The target is the UPF0102 protein AQZ59_00039 from Actinomycetaceae.

Target sequence: MTNNELGAWGENLAATYLTHQGWTILARNWRTRGGEIDIVGFDPQRNAIVAVEVKTRRTHRAGTPAEAVTALKVNRIKGLLLQWLLDHRSFGTQIGVDVVTVDLAGDRHELTHLKGVEL

Starting minibinder sequence: SNPPVIIALRINGDFAVDITLDLDVTKNKRSYTWTFEVLDRNGNPVDLGITKDDFKLEADFDEEKKIATVHIELTAMGKTEKVDVDVVYEVNQ

Folding the sequences together gives this model.
Amino acid sequence: MTNNELGAWGENLAATYLTHQGWTILARNWRTRGGEIDIVGFDPQRNAIVAVEVKTRRTHRAGTPAEAVTALKVNRIKGLLLQWLLDHRSFGTQIGVDVVTVDLAGDRHELTHLKGVEL
Amino acid sequence: SNPPVIIALRINGDFAVDITLDLDVTKNKRSYTWTFEVLDRNGNPVDLGITKDDFKLEADFDEEKKIATVHIELTAMGKTEKVDVDVVYEVNQ
Repeated sequence: MTNNELGAWGENLAATYLTHQGWTILARNWRTRGGEIDIVGFDPQRNAIVAVEVKTRRTHRAGTPAEAVTALKVNRIKGLLLQWLLDHRSFGTQIGVDVVTVDLAGDRHELTHLKGVEL
Repeated sequence: SNPPVIIALRINGDFAVDITLDLDVTKNKRSYTWTFEVLDRNGNPVDLGITKDDFKLEADFDEEKKIATVHIELTAMGKTEKVDVDVVYEVNQ
């Protein structure tokens, strides 16, 4: 499986997981001038529109899921989400940035969902 | 304690307001503080002369449901935007 195929597979897995958690998927691979958001979804438990960064990691590493996203990346993703909100006229809403990691371990995978990784 | 809540508002089609709301709820206290930032379409801070005096912000607490309804009115750039946002909270002790 190529890195591109692995990333697409991991993103599909993340979207399926979020849907099973009751989310509504609002956009996937949304691109704008400043970058891309992997998944935009609505989390009914938080009553929030959330940008989700998906990281698929093939080789076991010492790093934790939190180490997969830097504070600078989180702020950039929030800016992209605000652009999405402006484009889609989604006013007066709670927002968040989440990370989903999909770690391959032999024939298995482990999915971790970190909610609210910004401040 | 309750994590910060970020509420996004739109003004004039080209700008966003990012409100950070902190709820402090105990058995005998229901209080909140908030700050805001105005951002352009690219997510960069911009100074449009907006201050807290341009907002009316208040929260009504439903103690049975543990929901705060945040009523926000912003008057800026010749427009008034009104929104209500429901926020789930926890009682700290």

All structures and binding outcomes here are computed predictions, and none has been checked by experiment.

## Variant 1

Relative to the reference (the best design so far, initially the starting one), mutating binder leucine 9 to glutamate and alanine 16 to tyrosine is predicted to weaken binding. Leu9, on strand 1, only grazes target Gly92, and Ala16, on strand 2, has no steady contact. The variant cannot be placed reliably on the target, so the cause is unclear.

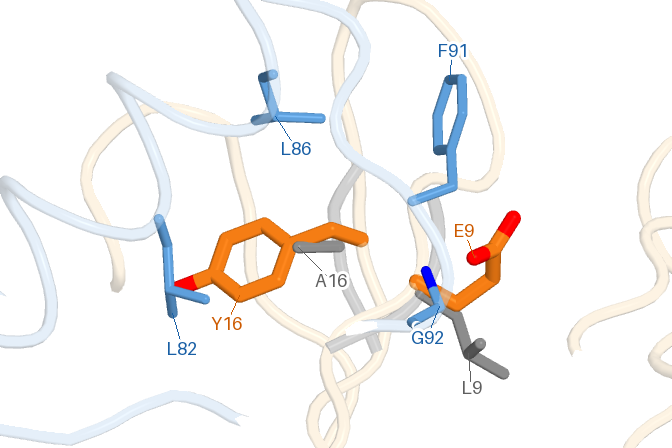
Leucine 9 to glutamate and alanine 16 to tyrosine, overlaid on the reference pose, with old side chains gray, new ones orange, and target Leu82, Leu86, Phe91 and Gly92 blue. Only one of the repeated predictions is pictured each time, with dashes for its possible hydrogen bonds; the discussion ignores those that don't recur across predictions.

## Variant 2

For alanine 8 to glutamate with leucine 39 to serine, we'd expect weaker binding than the reference's. Binder Ala8 makes backbone hydrogen bonds with target Gly92 and Thr93 and rests against Ile95, while binder Leu39, on strand 3, meets target Leu82. No dependable pose emerges. Burying a charge or shrinking a hydrophobic contact could each be responsible.

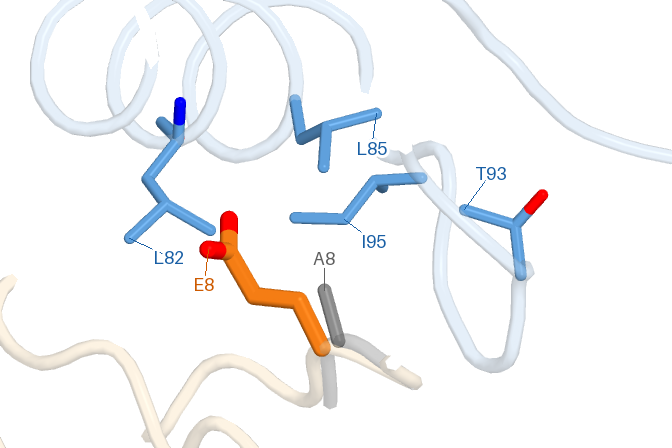
Alanine 8 to glutamate, overlaid on the reference pose near target Leu82, Leu85, Thr93 and Ile95.

## Variant 3

Modelled with the target, the variant taking isoleucine 6 to lysine and phenylalanine 15 to alanine seems a far weaker binder. Binder Ile6 pairs backbones with target Ile95 and packs against it, whereas binder Phe15 has no steady contact. The new pose is uncertain. Lysine may suit that nonpolar neighbor poorly, or losing the ring may loosen the binder's fold.

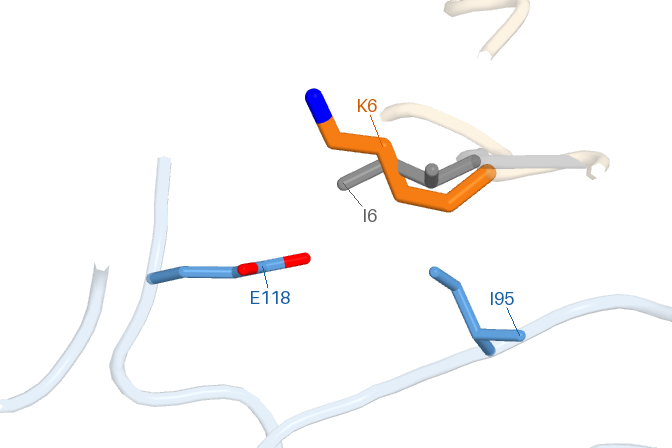
Isoleucine 6 to lysine, overlaid on the reference pose near target Ile95 and Glu118.

## Variant 4

Against the target, isoleucine 6 to asparagine with aspartate 14 to phenylalanine is predicted to perform far worse than the reference. The binder's loop residue Asp14 only brushes target Leu86, so a polar amide beside target Ile95 is a plausible cause. With paired mutations and no reliable pose, that remains an inference.

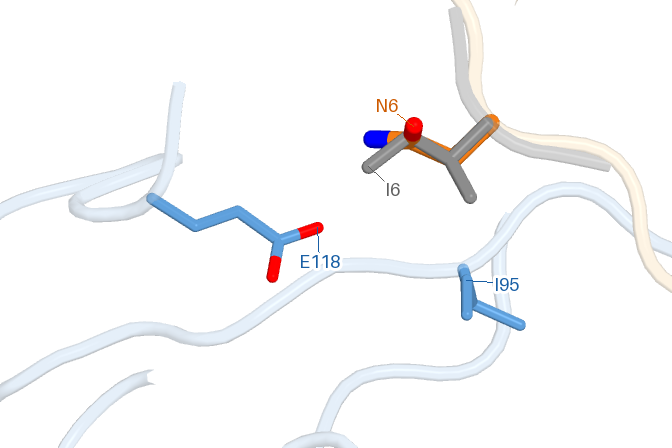
Isoleucine 6 to asparagine, overlaid on the reference pose near target Ile95 and Glu118.

## Variant 5

Relative to the reference, valine 85 to asparagine is expected to weaken binding. Binder Val85, on strand 6, lies against target Gln94, and the variant has no trustworthy pose. Asparagine is more polar than valine and less at home in a strand, so both packing and strand shape may suffer.

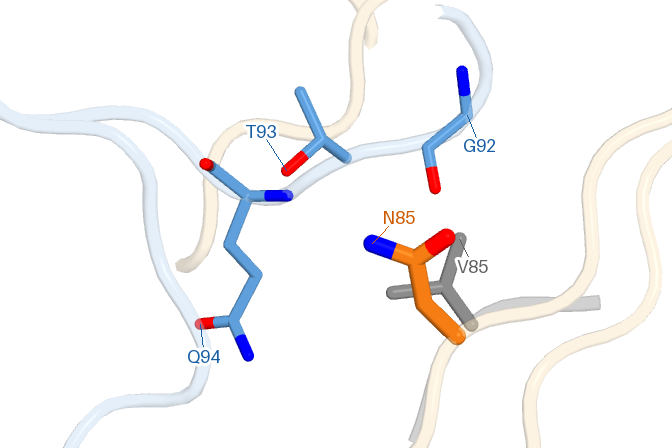
Valine 85 to asparagine, overlaid on the reference pose near target Gly92, Thr93 and Gln94.

## Variant 6

For arginine 10 to lysine with alanine 16 to leucine, we'd expect binding on par with the reference's. Lysine keeps arginine's contacts with target Leu86 and Phe91, without the close approach to the like-charged target Arg89. Binder Leu16 reaches target Leu82 and Leu86, but binder Leu39 loses its contact with the former. Gains and losses may cancel, and neither mutation is kept.

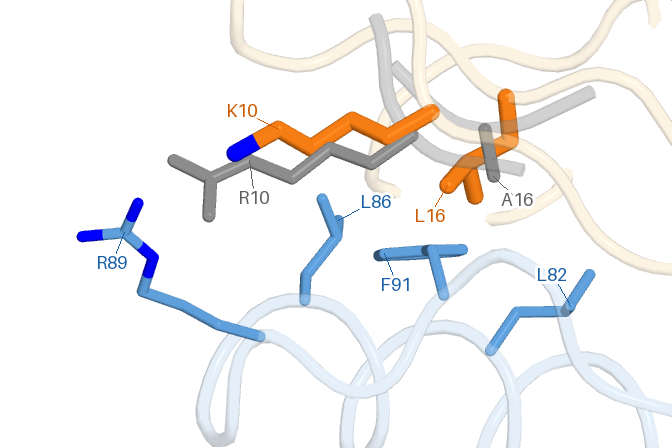
Arginine 10 to lysine and alanine 16 to leucine, with target Leu82, Leu86, Arg89 and Phe91.

## Variant 7

Modelled in complex, the variant taking isoleucine 7 to glutamine and alanine 8 to asparagine appears to bind more weakly than the reference. Binder Ile7 only skims target Thr93 and Gln94, while binder Ala8 pairs directly with that strand. The variant's placement is unresolved, but either polar substitution might disturb the pairing.

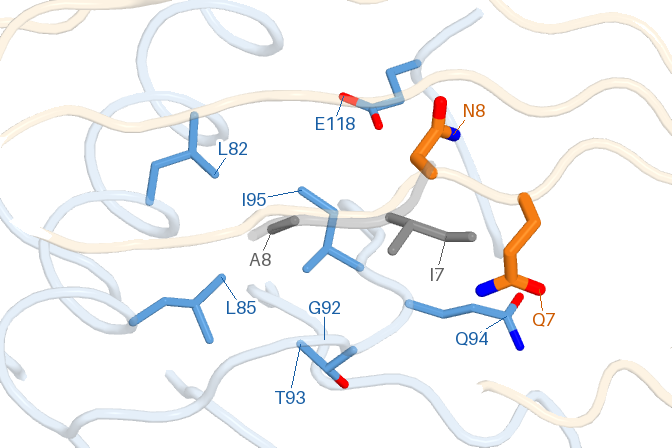
Isoleucine 7 to glutamine and alanine 8 to asparagine, overlaid on the reference pose along target Gly92 to Ile95.

## Variant 8

Against the target, alanine 8 to glutamine with asparagine 42 to aspartate is computed to perform far worse than the reference. Binder Asn42, in a loop, lightly touches target Arg33 and Gln83. No convincing pose is found. Glutamine may be too long for the space where alanine's methyl group meets target Ile95, though the loop mutation could contribute.

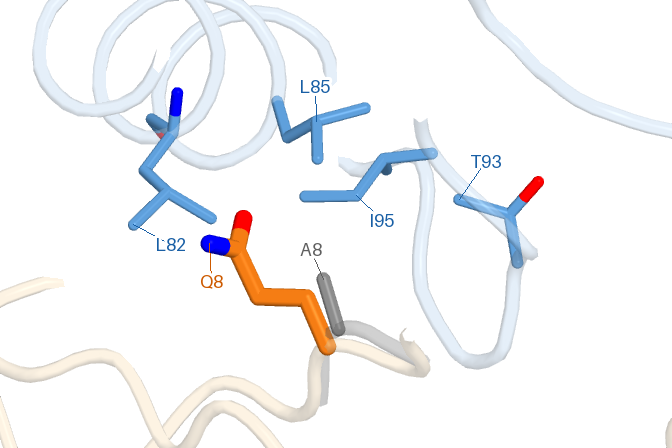
Alanine 8 to glutamine, overlaid on the reference pose near target Leu82, Leu85, Thr93 and Ile95.

## Variant 9

Relative to the reference, isoleucine 6 to tyrosine is predicted to strengthen binding. Tyrosine retains both the backbone hydrogen bond and the packing with target Ile95. The gains lie on strand 2, where binder Ala16 now meets target Leu82 and Leu86, and binder Asp18 meets target Leu82. The larger ring may seat the binder more snugly against the target's helix. This variant becomes the reference.

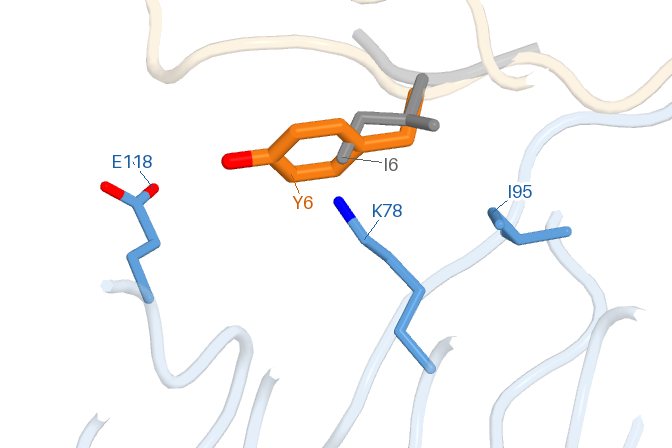
Isoleucine 6 to tyrosine, with target Lys78, Ile95 and Glu118.

## Variant 10

For leucine 9 to proline with asparagine 42 to tyrosine, we'd expect much weaker binding. In the reference, binder Leu9 grazes target Phe91 and Gly92, and the backbone of binder Asn42 hydrogen-bonds to target Gln83. The variant lacks a reliable pose. Proline has no backbone amide hydrogen and may distort strand 1, while tyrosine may displace the loop.

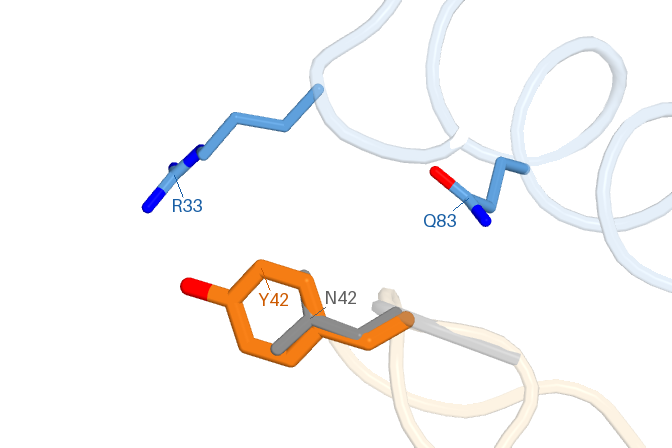
Asparagine 42 to tyrosine, overlaid on the reference pose near target Arg33 and Gln83.

## Variant 11

Modelled with the target, the variant taking arginine 10 to tyrosine and valine 85 to tyrosine seems a weaker binder than the reference. Binder Tyr10 adds target Leu85 and Ser90 to arginine's partners, Leu86 and Phe91. Binder Tyr85 packs against target Thr93 as well as Gln94, and hydrogen-bonds to the target backbone from Gly92 to Gln94. However, binder Ala8 loses its backbone bond to target Gly92, which suggests that extra side-chain contacts may not repay disturbed strand pairing.

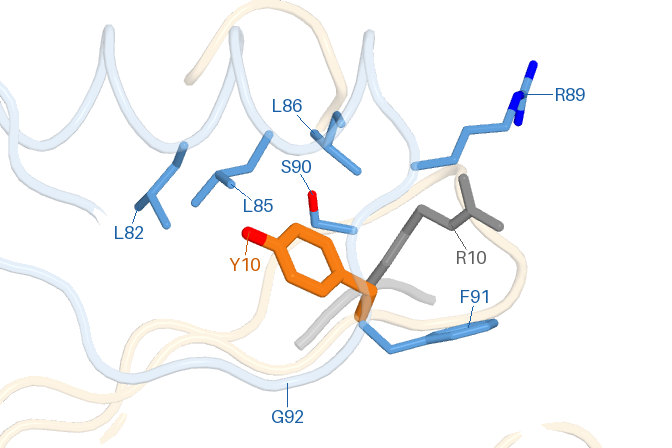
Arginine 10 to tyrosine, with target Leu85, Leu86, Arg89, Ser90 and Phe91.

## Variant 12

Against the target, alanine 8 to glutamate with arginine 41 to alanine is predicted to fare far worse than the reference. The binder's loop residue Arg41 leans on target Leu86 and forms a salt bridge with target Asp87, which alanine cannot do. Glutamate may also crowd the paired strands, although the new pose is too uncertain to tell.

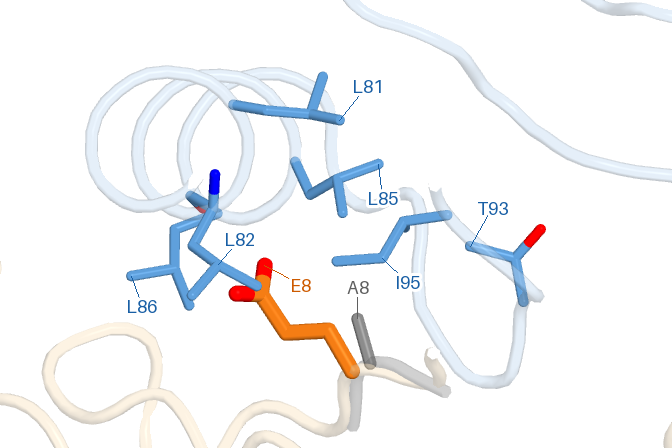
Alanine 8 to glutamate, overlaid on the reference pose near target Leu82, Leu85, Leu86 and Ile95.

## Variant 13

Relative to the reference, alanine 8 to threonine with glycine 43 to asparagine is expected to weaken binding greatly. Binder Gly43 has only glancing contact with target Gly79 and Gln83, and the variant finds no clear placement. Even threonine may be too bulky beside target Ile95, or the binder's loop may need glycine's flexibility.

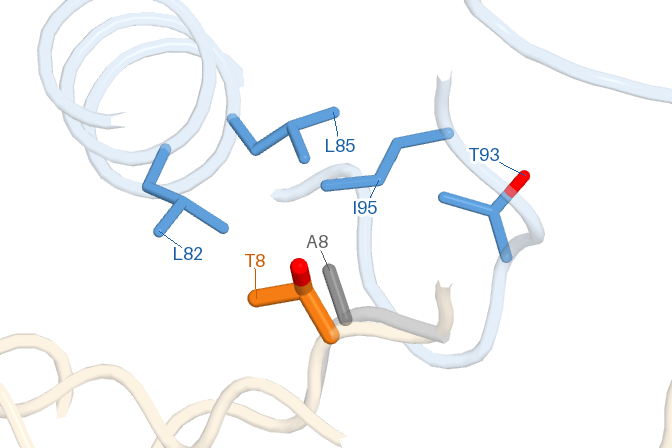
Alanine 8 to threonine, overlaid on the reference pose near target Leu82, Leu85, Thr93 and Ile95.

## Variant 14

For alanine 8 to glutamine with valine 85 to histidine, we'd expect far weaker binding than the reference's. Both original side chains are compact and nonpolar, resting on target Ile95 and Gln94 respectively. Larger polar groups might keep the binder off that strand, but there is no dependable pose to confirm it.

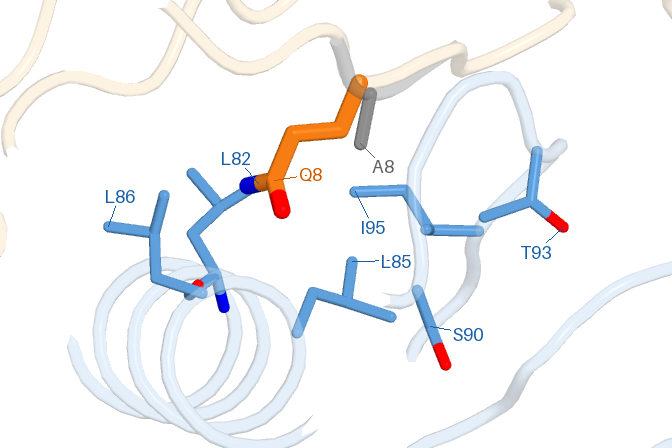
Alanine 8 to glutamine, overlaid on the reference pose near target Leu85, Ser90, Thr93 and Ile95.

## Variant 15

Modelled in complex, the variant taking valine 83 to tyrosine and valine 88 to proline appears a far stronger binder than the reference. On strand 6, binder Tyr83 keeps valine's contact with target Gly92 and also reaches target Phe91. Binder Pro88 rests on target Arg46, where valine had no steady partner. Either addition could outweigh the contacts lost between binder Arg10 and target Leu86, and binder Asp18 and target Leu82. Both mutations are carried forward.

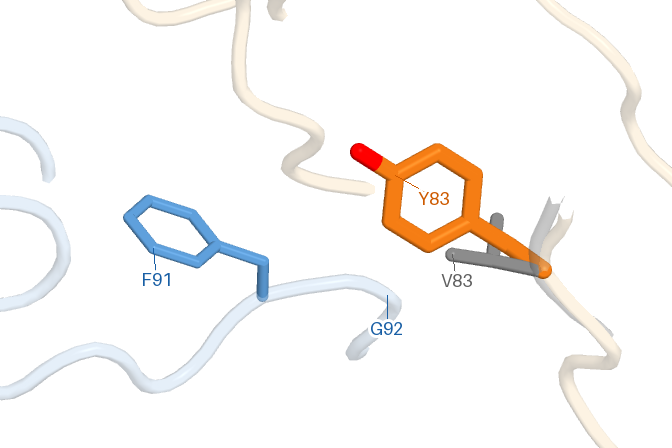
Valine 83 to tyrosine, with target Phe91 and Gly92.

## Variant 16

Against the target, tyrosine 6 to tryptophan with arginine 10 to lysine is predicted to perform better than the reference. Binder Trp6 keeps tyrosine's contacts with target Ile95 and spreads onto target Lys78, Gly96 and Val97. Lysine, like arginine, touches target Phe91, and binder Asp18 regains target Leu82. The broader ring plausibly helps, though its effect is not isolated. This variant becomes the reference.

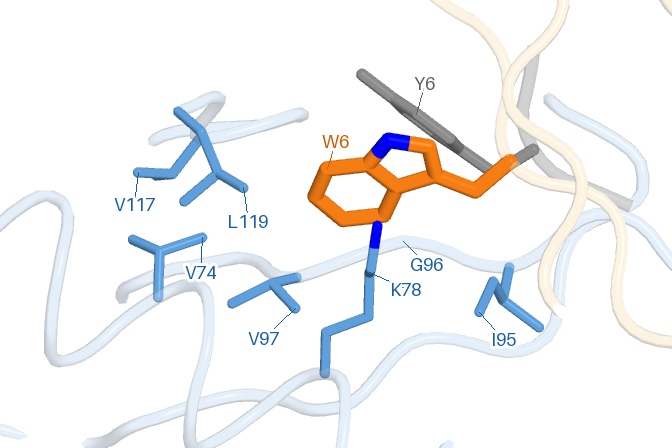
Tyrosine 6 to tryptophan, with target Lys78, Ile95, Gly96 and Val97.

## Variant 17

Relative to the reference, tryptophan 6 to phenylalanine with tyrosine 83 to asparagine is computed to weaken binding sharply. Of tryptophan's partners, binder Phe6 retains only target Ile95, and binder Asn83 keeps target Gly92 but loses Phe91. A new contact between binder Pro4 and target Glu118 apparently cannot offset the reduced aromatic packing.

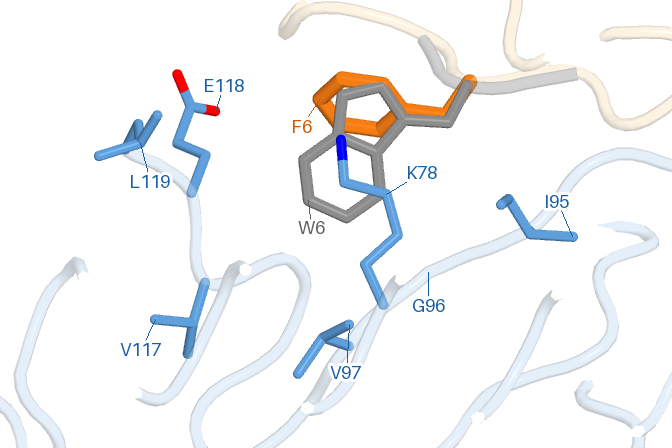
Tryptophan 6 to phenylalanine, with target Lys78, Ile95, Gly96 and Val97.

## Variant 18

For tryptophan 6 to tyrosine with glycine 13 to aspartate, we'd expect stronger binding than the reference's. Binder Tyr6 keeps the backbone bond to target Ile95 but trades tryptophan's packing for contact with target Leu119 and a hydrogen bond to that residue's backbone. In a binder loop, Asp13 settles against target Leu86, which glycine only brushed.

Elsewhere, binder Glu37 gains a salt bridge with target Lys78, binder Lys10 reaches target Leu86, and binder Ala16 exchanges target Leu86 for Phe91. Binder Asp18 and Arg41 lose their packing against target Leu82 and Leu86 respectively. The changes are widespread, so neither mutation can take sole credit. Both are kept.

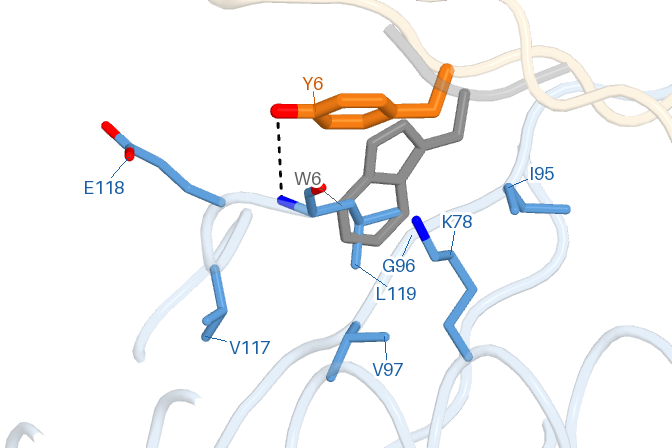
Tryptophan 6 to tyrosine, with target Lys78, Ile95, Val97 and Leu119.

## What the predictions favor

Variant 18 is the best overall and is predicted to bind far better than the start, from which it differs by Tyr6, Lys10, Asp13, Tyr83 and Pro88.

Final sequence: SNPPVYIALKINDDFAVDITLDLDVTKNKRSYTWTFEVLDRNGNPVDLGITKDDFKLEADFDEEKKIATVHIELTAMGKTEKYDVDVPYEVNQ

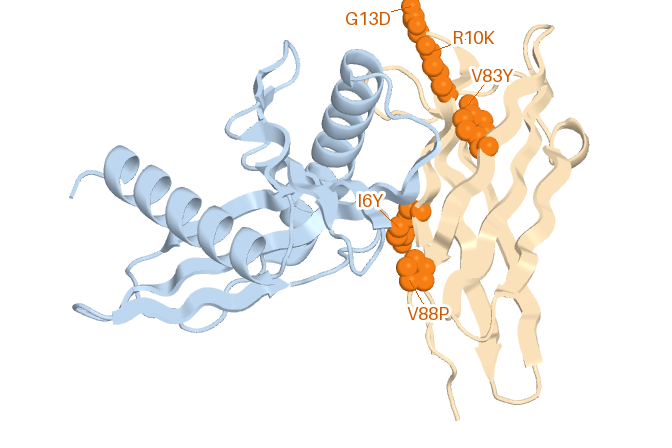
The final complex, with the target pale blue, the binder pale orange and side chains that differ from the start as orange spheres.

The predictions favor a binder whose strand 1 pairs with target Gly92, Thr93 and Ile95 through the backbone at positions 6 and 8. Position 6 does best with tyrosine or tryptophan. Position 8 appears to need alanine's small size, since every replacement fares worse, although each comes with a second mutation.

Around this core, the favored binder covers target Leu82, Leu86 and Phe91 using Lys10, Asp13, Ala16 and Leu39, and offers the acidic Asp18 and Glu37 to target Lys78. On strand 6, it keeps valine at 85 and combines tyrosine at 83 with proline at 88.

The predictions argue against asparagine at binder position 85 and, less directly because the mutations are paired, against lysine or asparagine at 6, proline within strand 1, and added bulk that costs a backbone hydrogen bond to the target.